The target is the Na+-translocating membrane potential-generating system MpsC domain-containing protein from Carnobacterium, or possibly one domain of it.

Target sequence: MNEERETAQKILQELVGYFLENGCEETQMNLTVNGEGIWLELEGLVPRKPGNLENLKTLLEVKRQPEMDDYYEHLMGMHREQEDYSLVGMLVDSAEITCQEGLLNIRIYRENLY

Starting binder, the first template: DEELEEELKSAQKSIKNTSSVYNDILAIFKEKDPEKYEKYKEIFDANLKKLIEQKNEAAKKVEEAQ

Predicted structure:
Amino acid sequence: MNEERETAQKILQELVGYFLENGCEETQMNLTVNGEGIWLELEGLVPRKPGNLENLKTLLEVKRQPEMDDYYEHLMGMHREQEDYSLVGMLVDSAEITCQEGLLNIRIYRENLY
Amino acid sequence: DEELEEELKSAQKSIKNTSSVYNDILAIFKEKDPEKYEKYKEIFDANLKKLIEQKNEAAKKVEEAQ
Repeated sequence: MNEERETAQKILQELVGYFLENGCEETQMNLTVNGEGIWLELEGLVPRKPGNLENLKTLLEVKRQPEMDDYYEHLMGMHREQEDYSLVGMLVDSAEITCQEGLLNIRIYRENLY
Repeated sequence: DEELEEELKSAQKSIKNTSSVYNDILAIFKEKDPEKYEKYKEIFDANLKKLIEQKNEAAKKVEEAQ
């Protein structure tokens, strides 16, 4: 359970970074962490559709490999590049990303398998 | 235009960063668990191919906009 709380914090940190990098000044978030999983939703207005949105979708849609969880969490601390979301994508079971009329919304889900 | 070139640059950066992450993981498995190395190399190669295809599509969009 402690590892799932830490994982949720790392995912949140990376995704908030995406909103801030794209000019979002106010982000609303809902985070649920319990014995069944992690649900995270971030939403905020951005001045224009991010140019790297399609890249983010591709990285977050990478299939999760649960047996890799311990390695991915370590690797998030080793990689300093703030724009690499491939590690986040390998930690989550699903992600939904929309940006309609400047309203950026990202929803992710990670099942607790432990 | 500028948005298309940013998409291409982001795709190129993602390939580099993702490949670096994958190589670090594979190095661990090559030393400690060769069966996992072979399994994950195949999975990682497939994931990288998807990113390369996205980069090629972004590059095509930039070329077509000129």

Every structure and every binding outcome below is a model's computation; nothing has been measured in the laboratory.

## Variant 1: N47T

In silico, N47T should raise affinity for the target, and by a large margin. Position 47 lies on the binder's second helix, facing the target's V62. In the starting design, N47 makes only slight contact with that valine; T47 rests firmly against it. A likely reason is that threonine carries a methyl group, which suits a nonpolar neighbor better than asparagine's polar amide does. Contacts also shift on the first helix, where S14 exchanges its hydrogen bond to the target's N55 for simple packing against the same residue. N47T is carried forward, so the template now has T47.

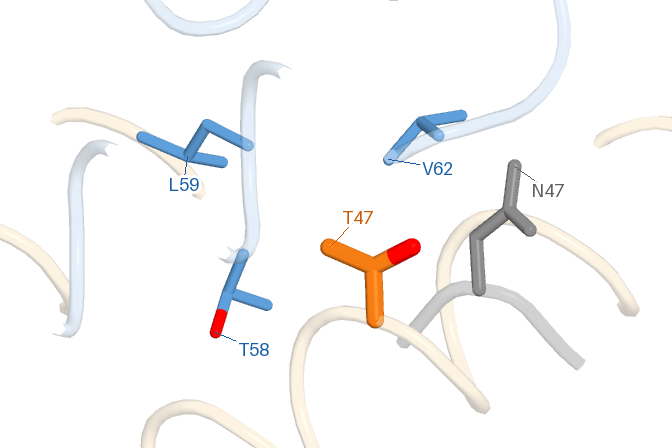
Close-up of N47T, with the old side chain in gray, the new one in orange and the target's T58, L59 and V62 in blue. Dashes in these pictures mark polar contacts in a single prediction; only those that persist from model to model count as bonds in the text.

## Variant 2: S14T + T47N

With S14T + T47N in place, the target is predicted to be engaged far worse than by the template. T47N undoes the previous mutation, and N47 again makes only faint contact, now with the target's V62 and T58. On the first helix, T14 still packs against the target's N55, much as S14 does. Since restoring N47 by itself would recreate the much weaker starting design, the reversal is probably enough to account for the drop. What S14T contributes cannot be separated, except that it does not rescue the pair. The template keeps S14 and T47.

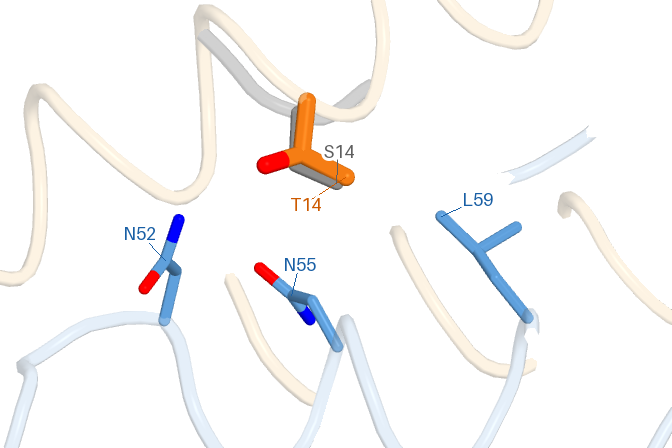
Close-up of S14T beside the target's N52, N55 and L59.

## Variant 3: K13I

Seemingly, the K13I variant's predicted affinity for the target is higher than the template's. Position 13 is on the first helix, and neither the lysine nor the isoleucine holds a steady contact with the target. The mutation swaps a charged side chain for a nonpolar one, but the gain cannot be read from position 13 itself. Elsewhere, E3 forms a salt bridge with the target's R48, S14 regains its hydrogen bond to N55, and I25 reaches the target's M90, while S10 lets go of G51 and N52. These shifts accompany the improvement without proving its cause. K13I joins N47T in the template.

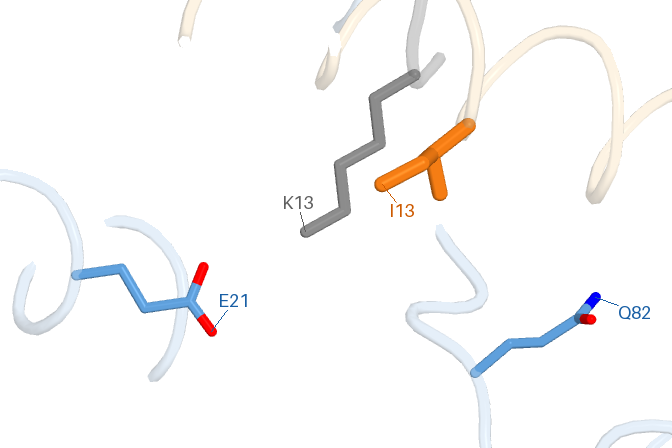
Close-up of K13I, with the target's E21 and Q82 drawn nearby.

## Variant 4: I25E + Q54M

The I25E + Q54M variant is predicted to be a much weaker binder than the template. In the template, I25 on the first helix sits among the target's M68, L75 and M90, a thoroughly nonpolar setting. Q54 on the second helix packs against the target's E54 and N55 and hydrogen-bonds to N55, including its backbone, and to T58. With both mutations made, the model no longer places the binder reliably, so no new contacts can be read. The chemistry is unfavorable at both sites: glutamate brings charge to a greasy pocket, and methionine cannot replace glutamine's hydrogen bonds. How the loss divides between them is unknown. The template stays as it was.

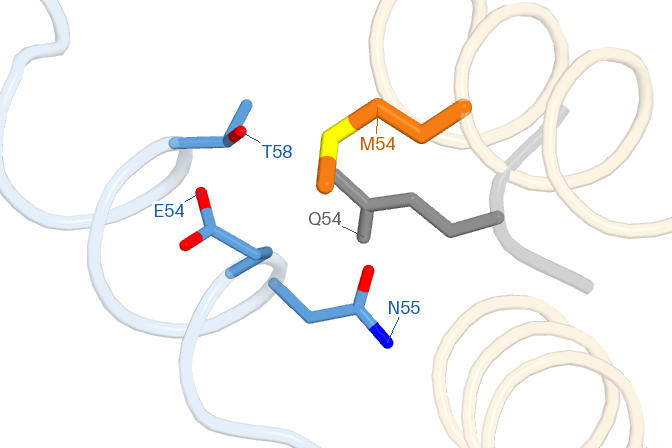
Close-up of Q54M with the target's E54, N55 and T58.

## Variant 5: E3V + N17S

If E3V + N17S is tested, it should come out behind the template, according to the prediction. Both residues are on the first helix. E3 forms a salt bridge with the target's R48, whereas V3 only grazes that arginine. N17 packs against the target's Q82, and the smaller S17 scarcely reaches it. Losing a charge pair and some contact surface together plausibly explains the decline, though the pair does not show which matters more. Neither mutation is kept.

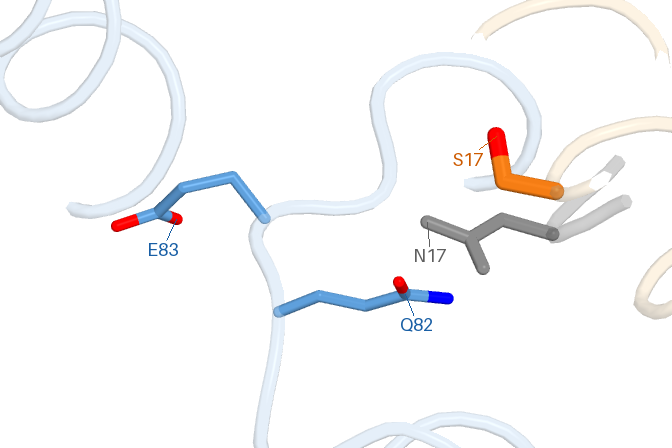
Close-up of N17S near the target's Q82 and E83.

## Variant 6: S14N + L51Y

The modelled interaction between the target and the S14N + L51Y variant suffers badly. In the template, S14 hydrogen-bonds to the target's N55 from the first helix, and L51 packs against T58 and L59 from the second. After the change, the model finds no dependable arrangement of the two proteins, so the fate of these contacts is unknown. Both new side chains are larger than the old ones, and crowding is a reasonable suspicion, but the pair does not reveal which one is at fault. The template retains S14 and L51.

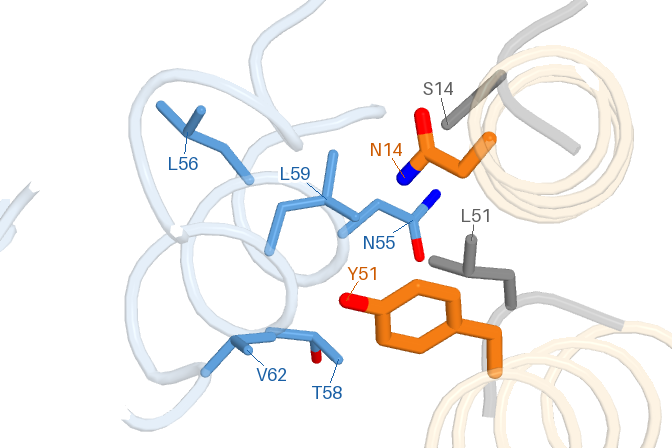
Close-up of S14N and L51Y with the target's N55, L56, T58, L59 and V62.

## Variant 7: T47V + K50D

In silico, T47V + K50D should lower affinity for the target considerably. Both positions are on the second helix. V47 still packs against the target's V62, as T47 does. K50 lies along the target's T58, and D50 makes much less of that contact, probably because aspartate is so much shorter than lysine. S14 also loses its hydrogen bond to N55, and I25 its contact with M90. The visible local damage is at position 50, yet without the single mutations T47V cannot be cleared. The template remains unchanged.

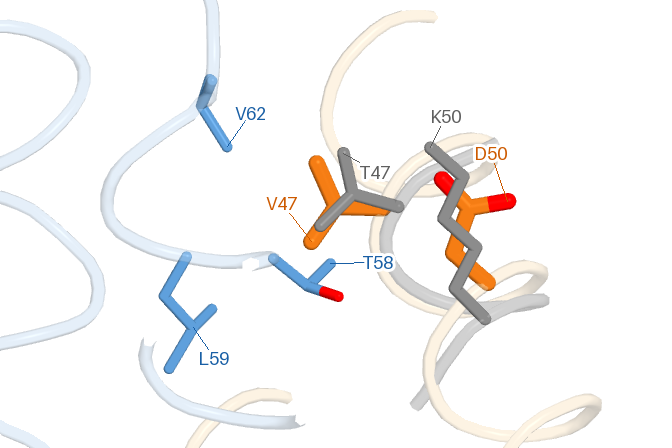
Close-up of T47V and K50D with the target's T58, L59 and V62.

## Variant 8: Y40F

With Y40F in place, the target is predicted to be engaged about as well as by the template. Y40, on the second helix, packs against the target's Q65, E67 and M68 and hydrogen-bonds to E67. F40 gives up the hydrogen bond but keeps all three packing contacts and adds M90. The aromatic ring therefore seems to matter more here than the hydroxyl. Nearby, K39 gains a salt bridge with E67, while at the far end of the interface E3 loses the one with R48. With no clear gain, Y40 stays in the template for now.

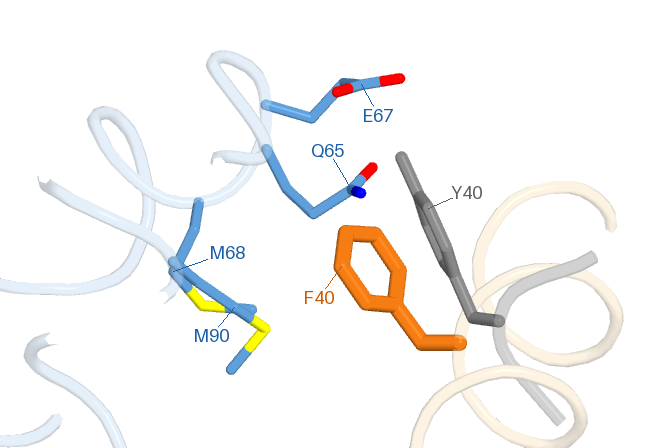
Close-up of Y40F with the target's Q65, E67, M68 and M90.

## Variant 9: E3L + S20N

Seemingly, the E3L + S20N variant's predicted affinity for the target is far lower than the template's. On the first helix, E3 pairs its negative charge with the target's positive R48. L3 still lies against R48 but cannot form a salt bridge. S20 makes only a glancing contact with the target's H79, and N20 does the same. The lost charge pair is the clearest local change, though it may not account for so large a drop, and the two mutations are not tested apart. Both are dropped.

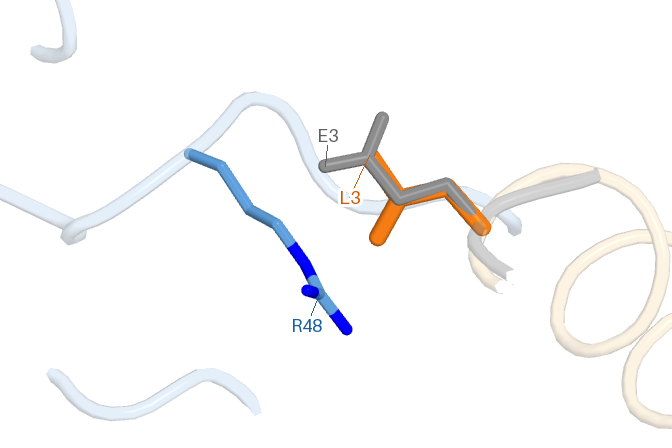
Close-up of E3L at the target's R48, with the old binder laid onto the new pose.

## Variant 10: Q54K

The Q54K variant is predicted to be a weaker binder than the template. Here position 54, on the second helix, changes alone. Q54 packs against the target's E54 and N55 and hydrogen-bonds to N55, its backbone, and T58. K54 replaces all of this with a salt bridge to E54. The opposite charges do attract, but one salt bridge apparently does not repay the lost hydrogen bonds. Q54 stays.

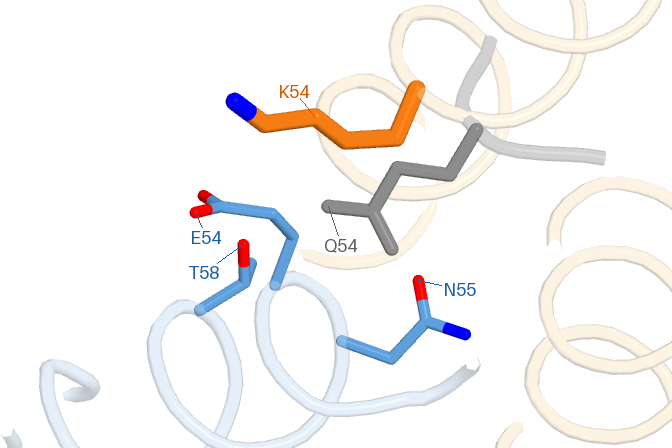
Close-up of Q54K with the target's E54, N55 and T58.

## Variant 11: A11N + K39E

If A11N + K39E is tested, it should come out ahead of the template, the model predicts. A11, on the first helix, has no steady contact with the target; N11 forms a hydrogen bond to N55. K39, on the second helix, hydrogen-bonds to the target's Q65, and E39 gives that up without a steady replacement. The new hydrogen bond at position 11 is the likelier source of the gain, since E39 shows no contact of its own. Both mutations enter the template, alongside N47T and K13I.

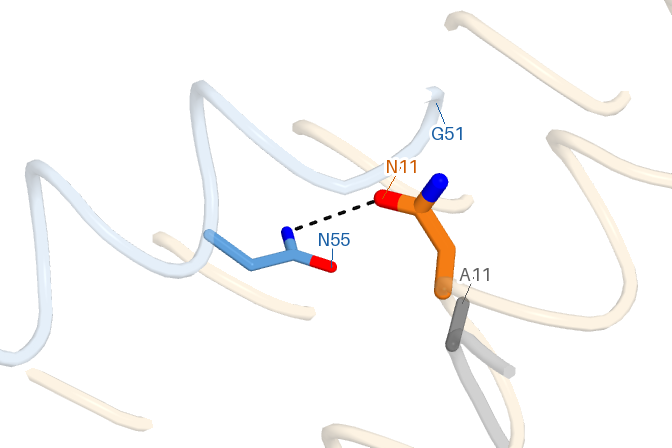
Close-up of A11N with the target's G51 and N55.

## Variant 12: S14V + Y40F

The predicted interaction between the target and the S14V + Y40F variant benefits. S14 packs against and hydrogen-bonds to the target's N55; V14 loses the hydrogen bond but packs against both N52 and N55. On the second helix, F40 lies against Q65, E67 and M68. N11 also gains a hydrogen bond to the backbone of G51. Because Y40F alone made little difference in an earlier template, S14V may supply most of the improvement, perhaps through its broader nonpolar contact. Both mutations are carried forward.

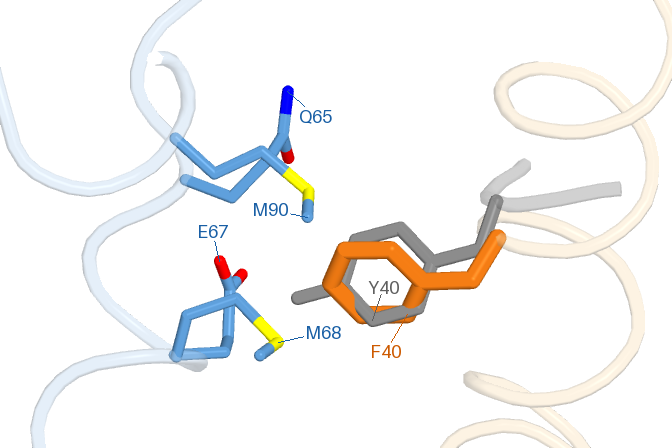
Close-up of Y40F in the newer template, with the target's Q65, E67, M68 and M90.

## Variant 13: V21T + I28F

In silico, V21T + I28F should lower affinity for the target sharply. Both sites are on the first helix: V21 packs against the target's L87, and I28 against H74, L75 and M78. The model no longer finds a trustworthy pose, so the replacements' contacts are unknown. Threonine is more polar than valine, and phenylalanine bulkier than isoleucine; either could disturb a closely packed nonpolar surface. The pair does not separate them, and the template keeps V21 and I28.

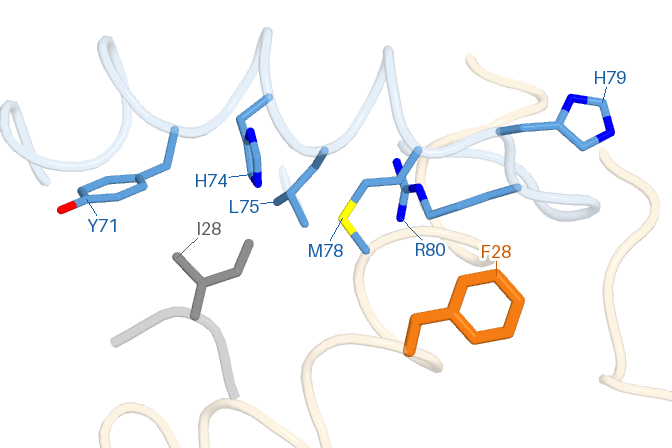
Close-up of I28F laid onto the earlier design's pose, with the target's Y71, H74, L75, M78, H79 and R80.

## Variant 14: E39K

With E39K in place, the target is expected to be engaged about as well as by the template. The mutation restores the original lysine on the second helix. E39 sits near the target's E67, a like charge, whereas K39 forms a salt bridge with E67 and a hydrogen bond to Q65. At the same time, K36 loses its own salt bridge with E67. One salt bridge seems to replace another, which may explain the even result. E39 remains in the template.

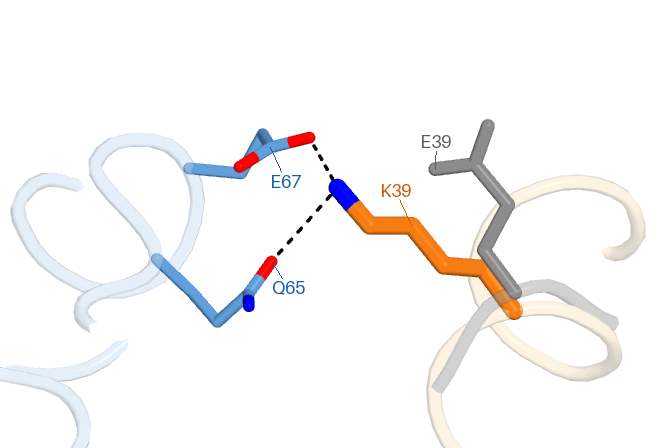
Close-up of E39K with the target's Q65 and E67.

## Variant 15: F40N

Seemingly, the F40N variant's affinity for the target is far lower than the template's, by the model's estimate. F40 packs against the target's Q65, E67 and M68 from the second helix. With N40 the binder's placement becomes unreliable, and no contacts can be assigned. This mutation stands alone, so the loss belongs to it: a small polar amide probably cannot fill the role of an aromatic ring. F40 is kept.

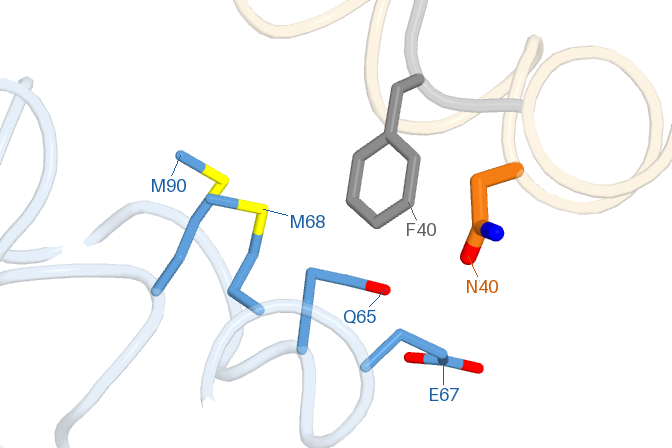
Close-up of F40N laid onto the earlier design's pose, with the target's Q65, E67, M68 and M90.

## Variant 16: Q54R

The Q54R variant is predicted to be a weaker binder than the template. R54 still packs against the target's E54 and hydrogen-bonds to N55 and T58, but it loses Q54's hydrogen bond to the backbone of N55. K54 lost that bond too, so it may be part of what makes glutamine fit. Contacts from E7 and N11 to G51, and from V14 to N52, also disappear. Q54 stays.

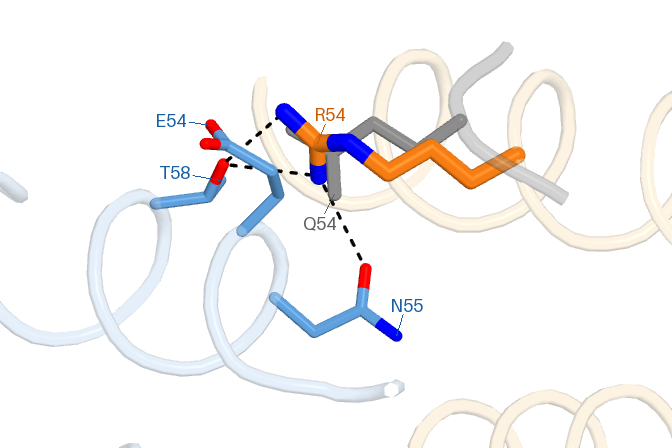
Close-up of Q54R with the target's E54, N55 and T58.

## The best design and what the target wants

The best design overall is the S14V + Y40F variant, which carries N47T, K13I, A11N, K39E, S14V and Y40F. It is predicted to bind far better than the starting design.

Final binder sequence: DEELEEELKSNQIVIKNTSSVYNDILAIFKEKDPEKYEEFKEIFDATLKKLIEQKNEAAKKVEEAQ

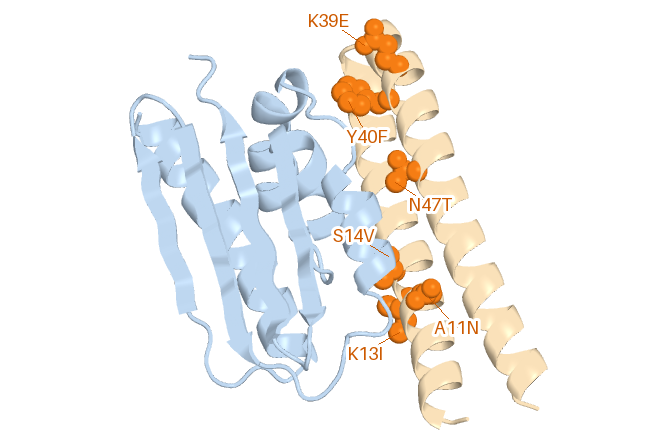
The whole final complex, with the target in pale blue, the binder in pale orange and the side chains that differ from the start as orange spheres.

The predictions favor a two-helix binder with a nonpolar center. On the first helix, V21, I25 and I28 meet the target's M68, H74, L75, M78 and L87. Polar, charged or bulkier replacements there came with large predicted losses, though always in pairs. On the second helix, position 40 wants an aromatic ring: tyrosine and phenylalanine perform alike, and asparagine fails. Position 47 favors threonine over asparagine against V62; valine remains unresolved.

Around this center, the target's N55 rewards well-matched partners. Glutamine is the best choice tried at position 54, ahead of lysine and arginine. Asparagine at 11 and valine at 14 both look helpful, though each arrived with a second mutation. L51 and K50 are best left alone, since the pairs that changed them fell sharply.

At the edge, the target's R48 calls for acidic partners. E6 forms a salt bridge with it in the final design, and replacing E3 with a nonpolar residue accompanied losses, again in pairs. Position 39 tolerates either charge, and isoleucine at 13 helps for reasons the contacts do not show. Above all, the predictions advise against putting charge into the nonpolar center or trading Q54's hydrogen bonds for a positive charge.